# An antibody Fv against a bacterial cupin domain-containing protein

Target, a bacterial cupin domain-containing protein: MTLKVDKARAPDGGAGYFDPQYVERRRLLPGVDAQLIWGERIMMGIIDIEPDAIVPWHSHPHEQCGRVLEGSAWFELKGHEKTLLVAGEHYVIPGYVPHQVTATDEGCVALDIWSPIREEYISDEIGFFSNGE

Starting Fv, numbered sequentially along each chain: VH: EVQLQESGPSLVKPSQTLSLTCSVTGDSITNGLWSWIRKFPGNKLEYMGYIIKSGATAYHPSLKSRISITRDTSKNQYYLQLNSVTTEDTATYYCASGQGEVWGAGTTVTVSS VL: DIVLTQSPATLSVTPGDSVSLSCRASQSVYLNLHWYQQKSHESPRLLIKYVSDLASGIPSRFSGSGSGTDFTLSINSVETEDFGMYFCQQQSLFTVTFGGGTKLEIK

Backbone model:
């Protein structure tokens, strides 16, 4: 008989410790999955971008920082040159700056942080383009 | 300079599959995402979906059960199939780079008995 | 679904007039709002990206403003080549939708 690990709780915006198997893996876009944790003002996501997948051009008021954890991706920020970022490299995307990210054929795992929280990511009613088959 | 051109039948019978080709020049379809958009009689535009280099696709939820977007990178072409069409699918169909950066000339498809 | 409502449906003007076309979103799209022009017998042409950024080759008489849910396309001193349809478009990560259009026609 084993005591239940206190990490079995899913993220809900409150204080806690979370085991990755209990952090929902959400498909945001074709080839783009995210695991998200958040508090009141800050959201953190592990973003898995499959080889050649694209997070299309978009903007949001949320300030965003991040780090490429694995693989590499092309980052395009309006007003800046298109730049390849590799594991260990960081980025800052100020609020409202349009951006697009394209994973290379290695794929890309990134840590993204937003403030304030991306409430659209935690809604059960968030609409997604369906995956193609 | 990117150019896109749609081709395919102008008349399709109800319940058949609509198949269109987009031929792209001036850029490789392996760069970025490539879209299909349609304009109904009465000037209503509908974004249908896109395809990327890996072959992954994103589709409008209302079309998910009937739509297929594919590509052939060696021909620099991508394709639309829309199954089980009805008269409500009568529209001008456009291919476009990105989500509307550059549009093709458009092809009008009528669905009629 | 994000619905974009354009008004007026038709705007009749004389060349040289300055005009404003409205696009209203059913929920905030932040600055993810774009404008297209479609003249008779032509495909749509991108005019403005991200509310206010003119696309390449677009004359400076076109401008855009707004944020959130209320957006405006302005044409300072309409020229004869400007008559046609104007559409707004929103691009979220999860949906892309268009407004119903405004027809700009000669009075």
């Amino acid at each position: 008989m084993t005591l239940k690990v206190d990490k079995a709780r899913a993220p809900d915006g409150g204080a806690g410790y979370f085991d990755p198997q209990y952090v929902e893996r959400r498909r945001l876009l074709p080839g783009v999955d995210a695991q998200l944790i958040w508090g009141e003002r800050i959201m953190m996501g592990i973003i898995d971008i499959e080889p050649d997948a694209i997070v299309p051009w978009h903007s949001h008021p949320h300030e965003q920082c991040g780090r490429v954890l694995e693989g590499s991706a092309w980052f395009e920020l309006k007003g800046h040159e298109k730049t390849l970022l590799v594991a260990g490299e960081h980025y800052v995307i100020p609020g409202y700056v349009p951006h697009q990210v394209t994973a290379t054929d290695e794929g890309c795992v990134a840590l993204d942080i937003w403030s304030p929280i991306r409430e659209e990511y935690i809604s059960d009613e968030i609409g997604f383009f369906s995956n193609g088959e | 300079e990117v150019q896109l051109q749609e081709s395919g039948p102008s008349l399709v019978k109800p319940s058949q599959t609509l198949s269109l080709t987009c031929s792209v020049t001036g850029d490789s379809i392996t760069n970025g995402l490539w879209s299909w958009i349609r304009k109904f009689p009465g000037n209503k535009l509908e974004y249908m979906g896109y395809i990327i280099k890996s072959g992954a696709t994103a589709y409008h939820p209302s079309l998910k059960s009937r739509i297929s977007i594919t590509r052939d990178t060696s021909k620099n072409q991508y394709y639309l199939q829309l199954n089980s069409v009805t008269t409500e699918d009568t529209a001008t169909y456009y291919c476009a780079s990105g989500q509307g950066e550059v549009w093709g000339a458009g092809t009008t498809v009528t669905v009629s008995s | 679904d994000i619905v974009l409502t354009q008004s007026p449906a038709t705007l009749s003007v004389t060349p040289g007039d300055s005009v404003s076309l409205s696009c209203r979103a059913s929920q905030s799209v932040y600055l993810n709002l774009h404008w297209y022009q479609q003249k008779s017998h032509e495909s749509p042409r991108l005019l403005i990206k991200y509310v206010s950024d003119l696309a390449s080759g677009i004359p400076s008489r076109f401008s855009g403003s707004g944020s959130g849910t209320d957006f405006t396309l302005s044409i300072n001193s309409v020229e004869t080549e400007d008559f046609g349809m104007y559409f707004c478009q929103q691009q979220s990560l999860f949906t892309v939708t268009f407004g119903g259009g405004t027809k700009l026609e000669i009075k």

Every structure and outcome here is a computed prediction, not a laboratory measurement.

## 1. Heavy-chain position 56

The first replacement is A to L at heavy-chain position 56, in CDR-H2, where alanine only grazes target P30. Its predicted effect on binding is an improvement, and the variant becomes the running best.

Leucine rests against P30, and light-chain T95 gains contact with target F128. The longer nonpolar side chain probably covers a proline ring that alanine could hardly reach.

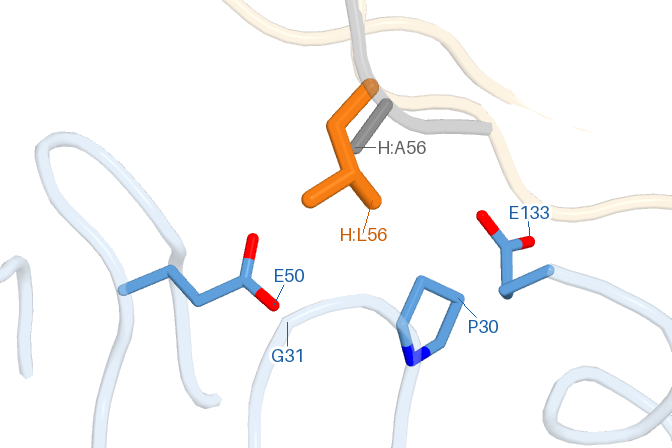
Heavy-chain A to L at position 56 near target P30, G31 and E50, with the old side chain gray, the new one orange and target residues blue. Here and below, any dashes link polar atoms that lie close in one sampled model; only those that persist from model to model count as bonds in the text.

## 2. Heavy-chain positions 33 and 50

This variant combines heavy-chain L to T at position 33 with Y to R at position 50. L33, in CDR-H1, lies against target P56, while Y50, in CDR-H2, brushes target P30, P56 and F129. The predicted verdict is strongly unfavorable.

The variant cannot be placed reliably on the target. Both replacements bring more polar groups to a nonpolar patch, a plausible cause, but their effects cannot be separated.

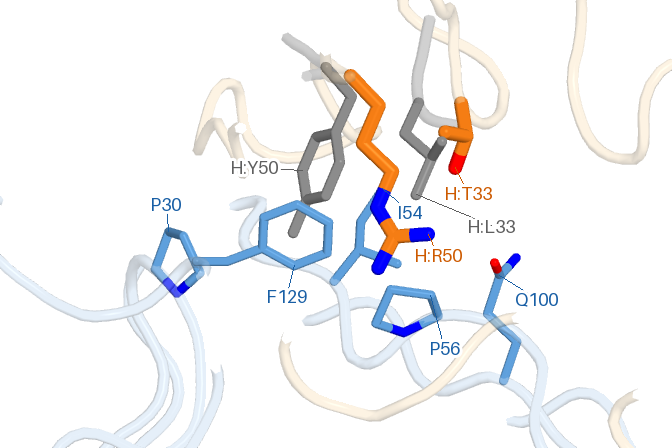
Heavy-chain L to T at position 33 and Y to R at position 50, overlaid on the earlier pose near target P30, I54, P56 and F129.

## 3. Heavy-chain position 52

The replacement is I to V at heavy-chain position 52, where the CDR-H2 isoleucine touches target A53 and I54. One would expect this variant to bind more tightly than the running best, and it is carried forward.

Valine retains only the I54 contact, while heavy-chain S54 now meets target D52. Removing one carbon may let the loop settle closer without sacrificing nonpolar character.

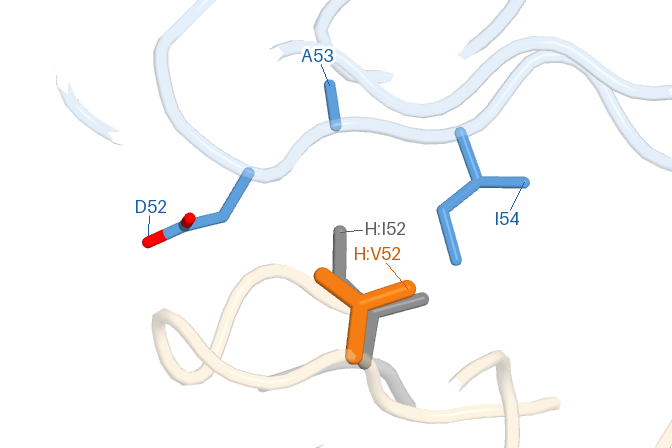
Heavy-chain I to V at position 52, with target D52, A53 and I54.

## 4. Heavy-chain position 32

Next is G to Y at heavy-chain position 32, a CDR-H1 glycine in marginal contact with target I54. Predicted affinity decreases sharply.

Tyrosine makes no more of I54 than glycine did. Light-chain L93 gains target V55 but loses Y121, heavy-chain L33 loses target I54, and light-chain Y30 loses target H60. Changes across both chains suggest that the bulky ring shifts the whole fit.

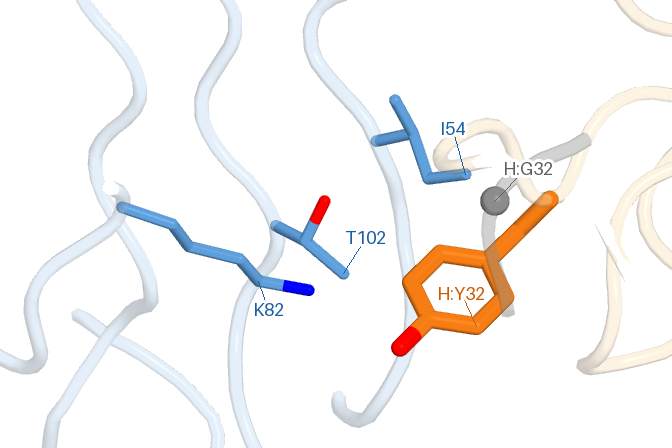
Heavy-chain G to Y at position 32, with target I54, K82 and T102.

## 5. Heavy-chain position 99

Here the replacement is Q to D at heavy-chain position 99, in CDR-H3. Glutamine lightly touches target P56, W57 and F129. After this change, the binder is predicted to hold more loosely.

Aspartate makes no consistent contact with the target. It is shorter and charged, which probably suits these nonpolar rings poorly.

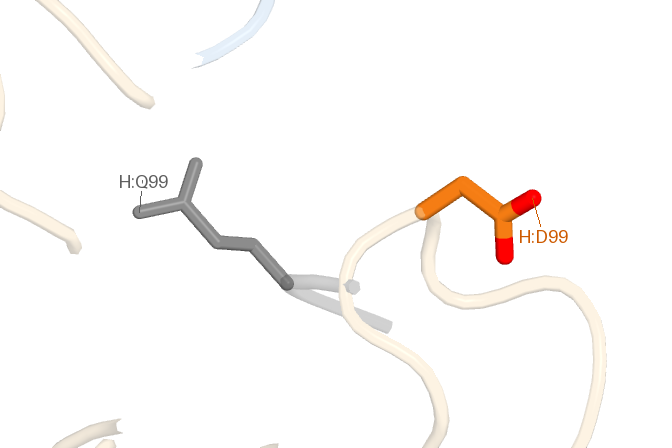
Heavy-chain Q to D at position 99, with the old binder overlaid on the new pose and no target residue near enough to draw.

## 6. Heavy-chain position 52

This variant carries V to H at heavy-chain position 52, where valine leans on target I54. The predicted effect is a large impairment.

Histidine touches target A53 and I54, and heavy-chain K53 forms a salt bridge with target D52, but light-chain Y30 loses target H60. Since valine also outperforms isoleucine, the site seems to prefer a compact nonpolar group to a larger one with more contacts.

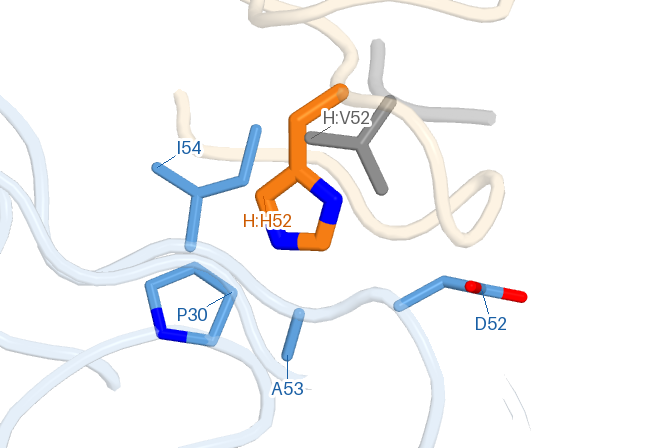
Heavy-chain V to H at position 52, with target P30, D52, A53 and I54.

## 7. Light-chain position 94

The replacement is F to W at light-chain position 94, in CDR-L3. Phenylalanine sits among target L28, E120, Y121 and I126, and its backbone hydrogen-bonds to those of F128 and F129. The predicted verdict is neutral, so the running best keeps phenylalanine.

Tryptophan touches E120 and F128 and preserves the F129 hydrogen bond, while light-chain L93 loses target Y121. The larger ring apparently trades one set of contacts for another of similar value.

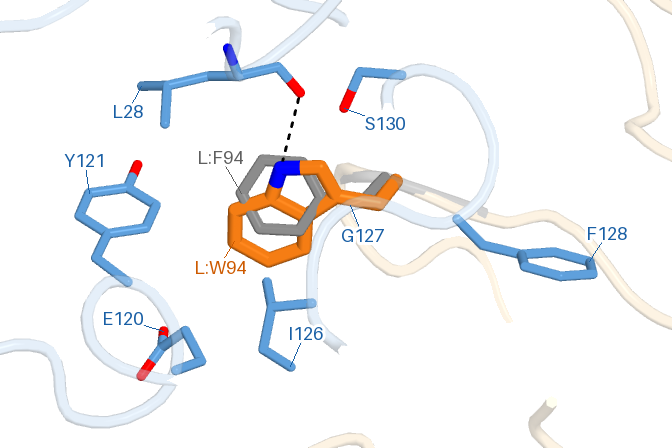
Light-chain F to W at position 94, with target L28, E120, Y121, I126 and F128.

## 8. Heavy-chain position 56

Next comes L to Q at heavy-chain position 56, where leucine covers target P30. One would expect this variant to bind much more weakly than the running best.

Glutamine still touches P30 and adds a hydrogen bond to target E50, and heavy-chain K53 forms a salt bridge with target D52. However, heavy-chain L33 loses target I54 and light-chain Y30 loses target H60. The polar gains, which must compete with water, probably cannot repay the lost nonpolar fit.

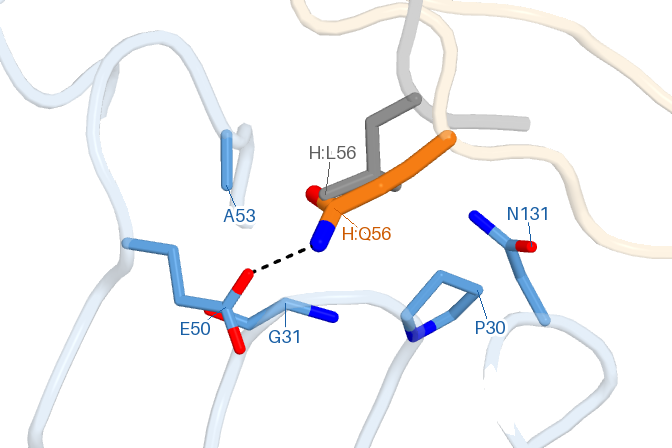
Heavy-chain L to Q at position 56, with target P30, E50 and A53.

## 9. Light-chain position 95

The replacement is T to Y at light-chain position 95, a CDR-L3 threonine adjoining target G127. Predicted affinity is roughly maintained, and the running best stands.

Tyrosine finds no lasting partner. Light-chain L93 exchanges target L29, H58 and Y121 for E120 and F128, and light-chain F94 gains target V55. The loop seems able to rearrange at little net cost.

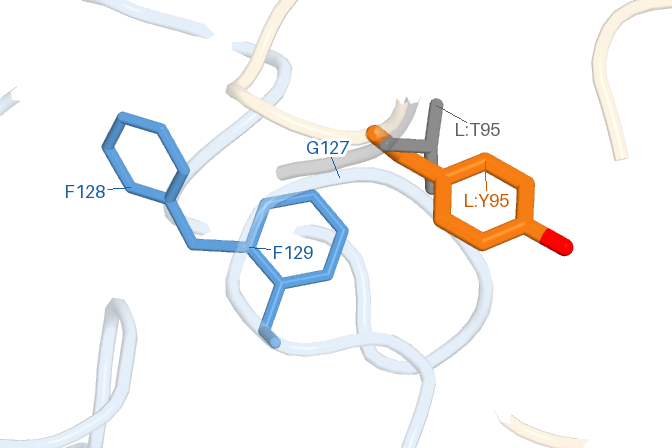
Light-chain T to Y at position 95, with target G127, F128 and F129.

## 10. Heavy-chain position 33

This variant has L to P at heavy-chain position 33, where leucine spans target I54 and P56. With this replacement, the binder is predicted to hold far more loosely.

No dependable binding arrangement emerges. Proline is nonpolar, but it lacks leucine's reach and constrains the backbone, and either could undermine the contact.

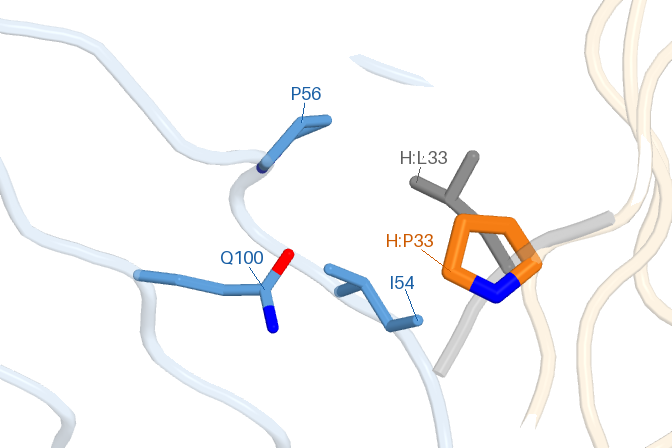
Heavy-chain L to P at position 33, with target I54, P56 and Q100.

## 11. Heavy-chain position 52 and light-chain position 93

Heavy-chain V to T at position 52 accompanies light-chain L to V at position 93. V52 touches target I54, and L93, in CDR-L3, touches target L29, H58 and Y121. Their predicted joint effect is a large impairment.

T52 keeps I54, V93 keeps L29 and H58 but loses Y121, and heavy-chain L56 comes off target P30. A hydroxyl beside I54 or the shorter reach at position 93 could be responsible; this variant cannot distinguish them.

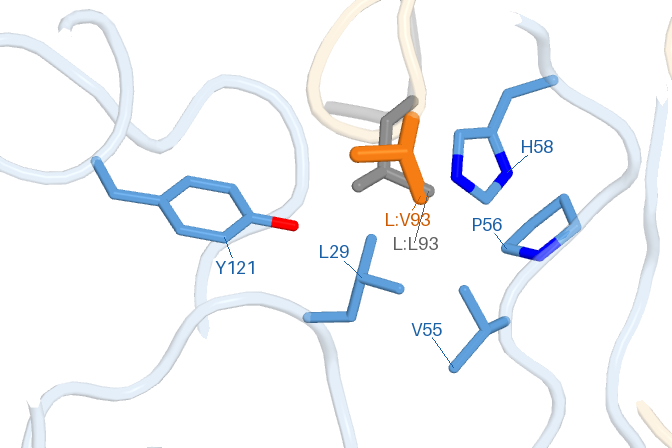
Light-chain L to V at position 93, with target L29, H58 and Y121.

## 12. Heavy-chain position 33

The replacement is L to D at heavy-chain position 33, whose leucine contacts target I54 and P56. The predicted verdict is strongly unfavorable.

The modelled complex has no reliable geometry. Burying a carboxylate against these nonpolar residues should be costly. Together with the proline and threonine variants, this suggests a need for both leucine's length and its hydrophobicity.

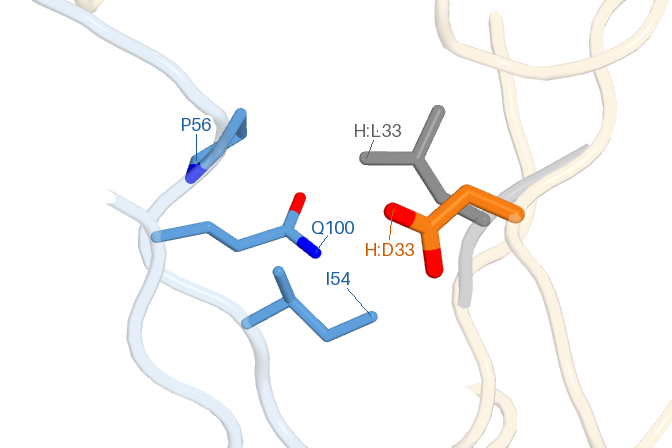
Heavy-chain L to D at position 33, overlaid on the earlier pose near target I54, P56 and Q100.

## 13. Heavy-chain position 59 and light-chain position 50

This variant pairs heavy-chain Y to L at position 59 with light-chain Y to F at position 50. Y59, in CDR-H2, touches target G132 and shares a backbone hydrogen bond with target S130. Y50, in CDR-L2, touches target P98. One would expect tighter binding from the pair, and both replacements enter the running best.

L59 keeps the hydrogen bond but gives up G132. F50 contacts target W57, H58 and S59 as well as P98, perhaps because the ring seats more closely without its hydroxyl. Neither replacement is tested alone, so the credit belongs to the pair.

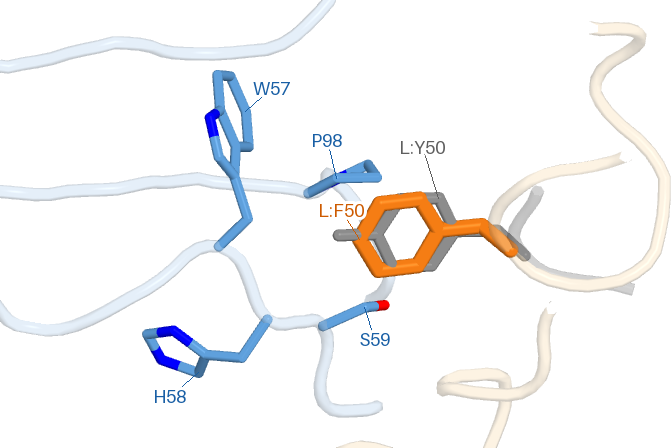
Light-chain Y to F at position 50, with target W57, H58, S59 and P98.

## 14. Light-chain positions 53 and 96

The light-chain replacements are D to N at position 53 and V to A at position 96. D53, in CDR-L2, forms a salt bridge with target K78, and V96, in CDR-L3, touches target F129. Predicted affinity decreases relative to the running best.

N53 offers K78 a hydrogen bond instead, and A96 still touches F129. Light-chain F94 gains contact with target G127 and a backbone hydrogen bond to F128. Lost charge pairing, reduced nonpolar bulk or both may outweigh these gains.

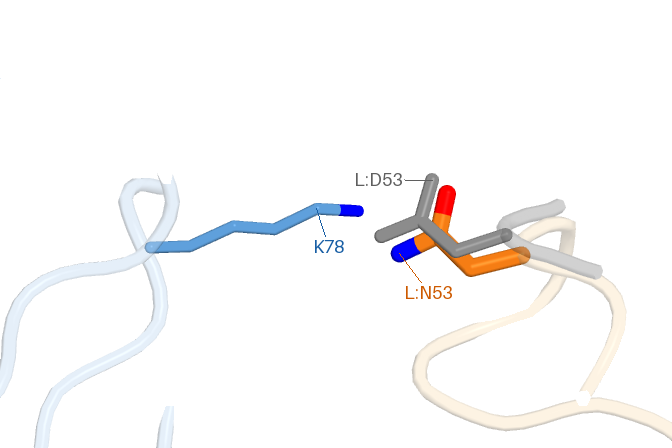
Light-chain D to N at position 53, with target K78.

## The resulting design

The best design is variant 13: VH: EVQLQESGPSLVKPSQTLSLTCSVTGDSITNGLWSWIRKFPGNKLEYMGYIVKSGLTALHPSLKSRISITRDTSKNQYYLQLNSVTTEDTATYYCASGQGEVWGAGTTVTVSS VL: DIVLTQSPATLSVTPGDSVSLSCRASQSVYLNLHWYQQKSHESPRLLIKFVSDLASGIPSRFSGSGSGTDFTLSINSVETEDFGMYFCQQQSLFTVTFGGGTKLEIK

It carries heavy-chain I to V at position 52, A to L at position 56 and Y to L at position 59, plus light-chain Y to F at position 50. It is predicted to bind far better than the starting Fv, through a confidently modelled interface.

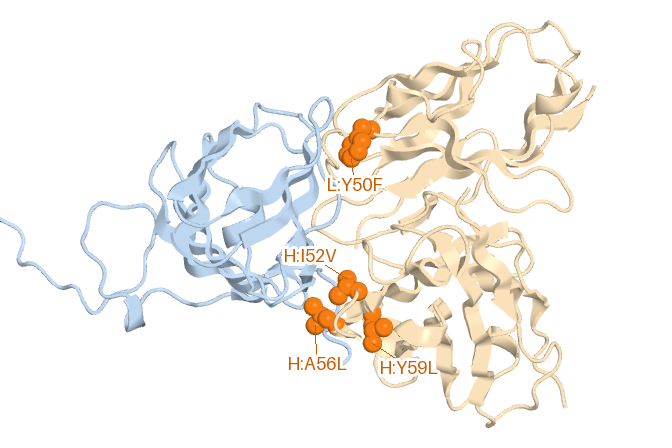
The final complex, with the target pale blue, the binder pale orange and side chains that differ from the start as orange spheres.

## What the target favors

The predictions favor closely fitted nonpolar side chains over target P30, I54 and P56: leucine at heavy-chain positions 33 and 56, and compact valine at 52. Nearby, they favor keeping heavy-chain G32 and Q99.

On the light chain, they favor an aromatic ring at position 94, near target Y121 and F128, and F50 against target W57, H58, S59 and P98, the latter in combination with heavy-chain L59. Light-chain L93, D53 opposite target K78, and V96 against target F129 are best retained, although each is changed only as part of a pair.

The replacements to avoid are charge or proline at heavy-chain position 33, bulky rings at 32 and 52, a polar amide at 56 and aspartate at 99. Larger side chains at light-chain positions 94 and 95 bring no predicted gain, and an added hydrogen bond or salt bridge does not appear to compensate for a disturbed nonpolar fit.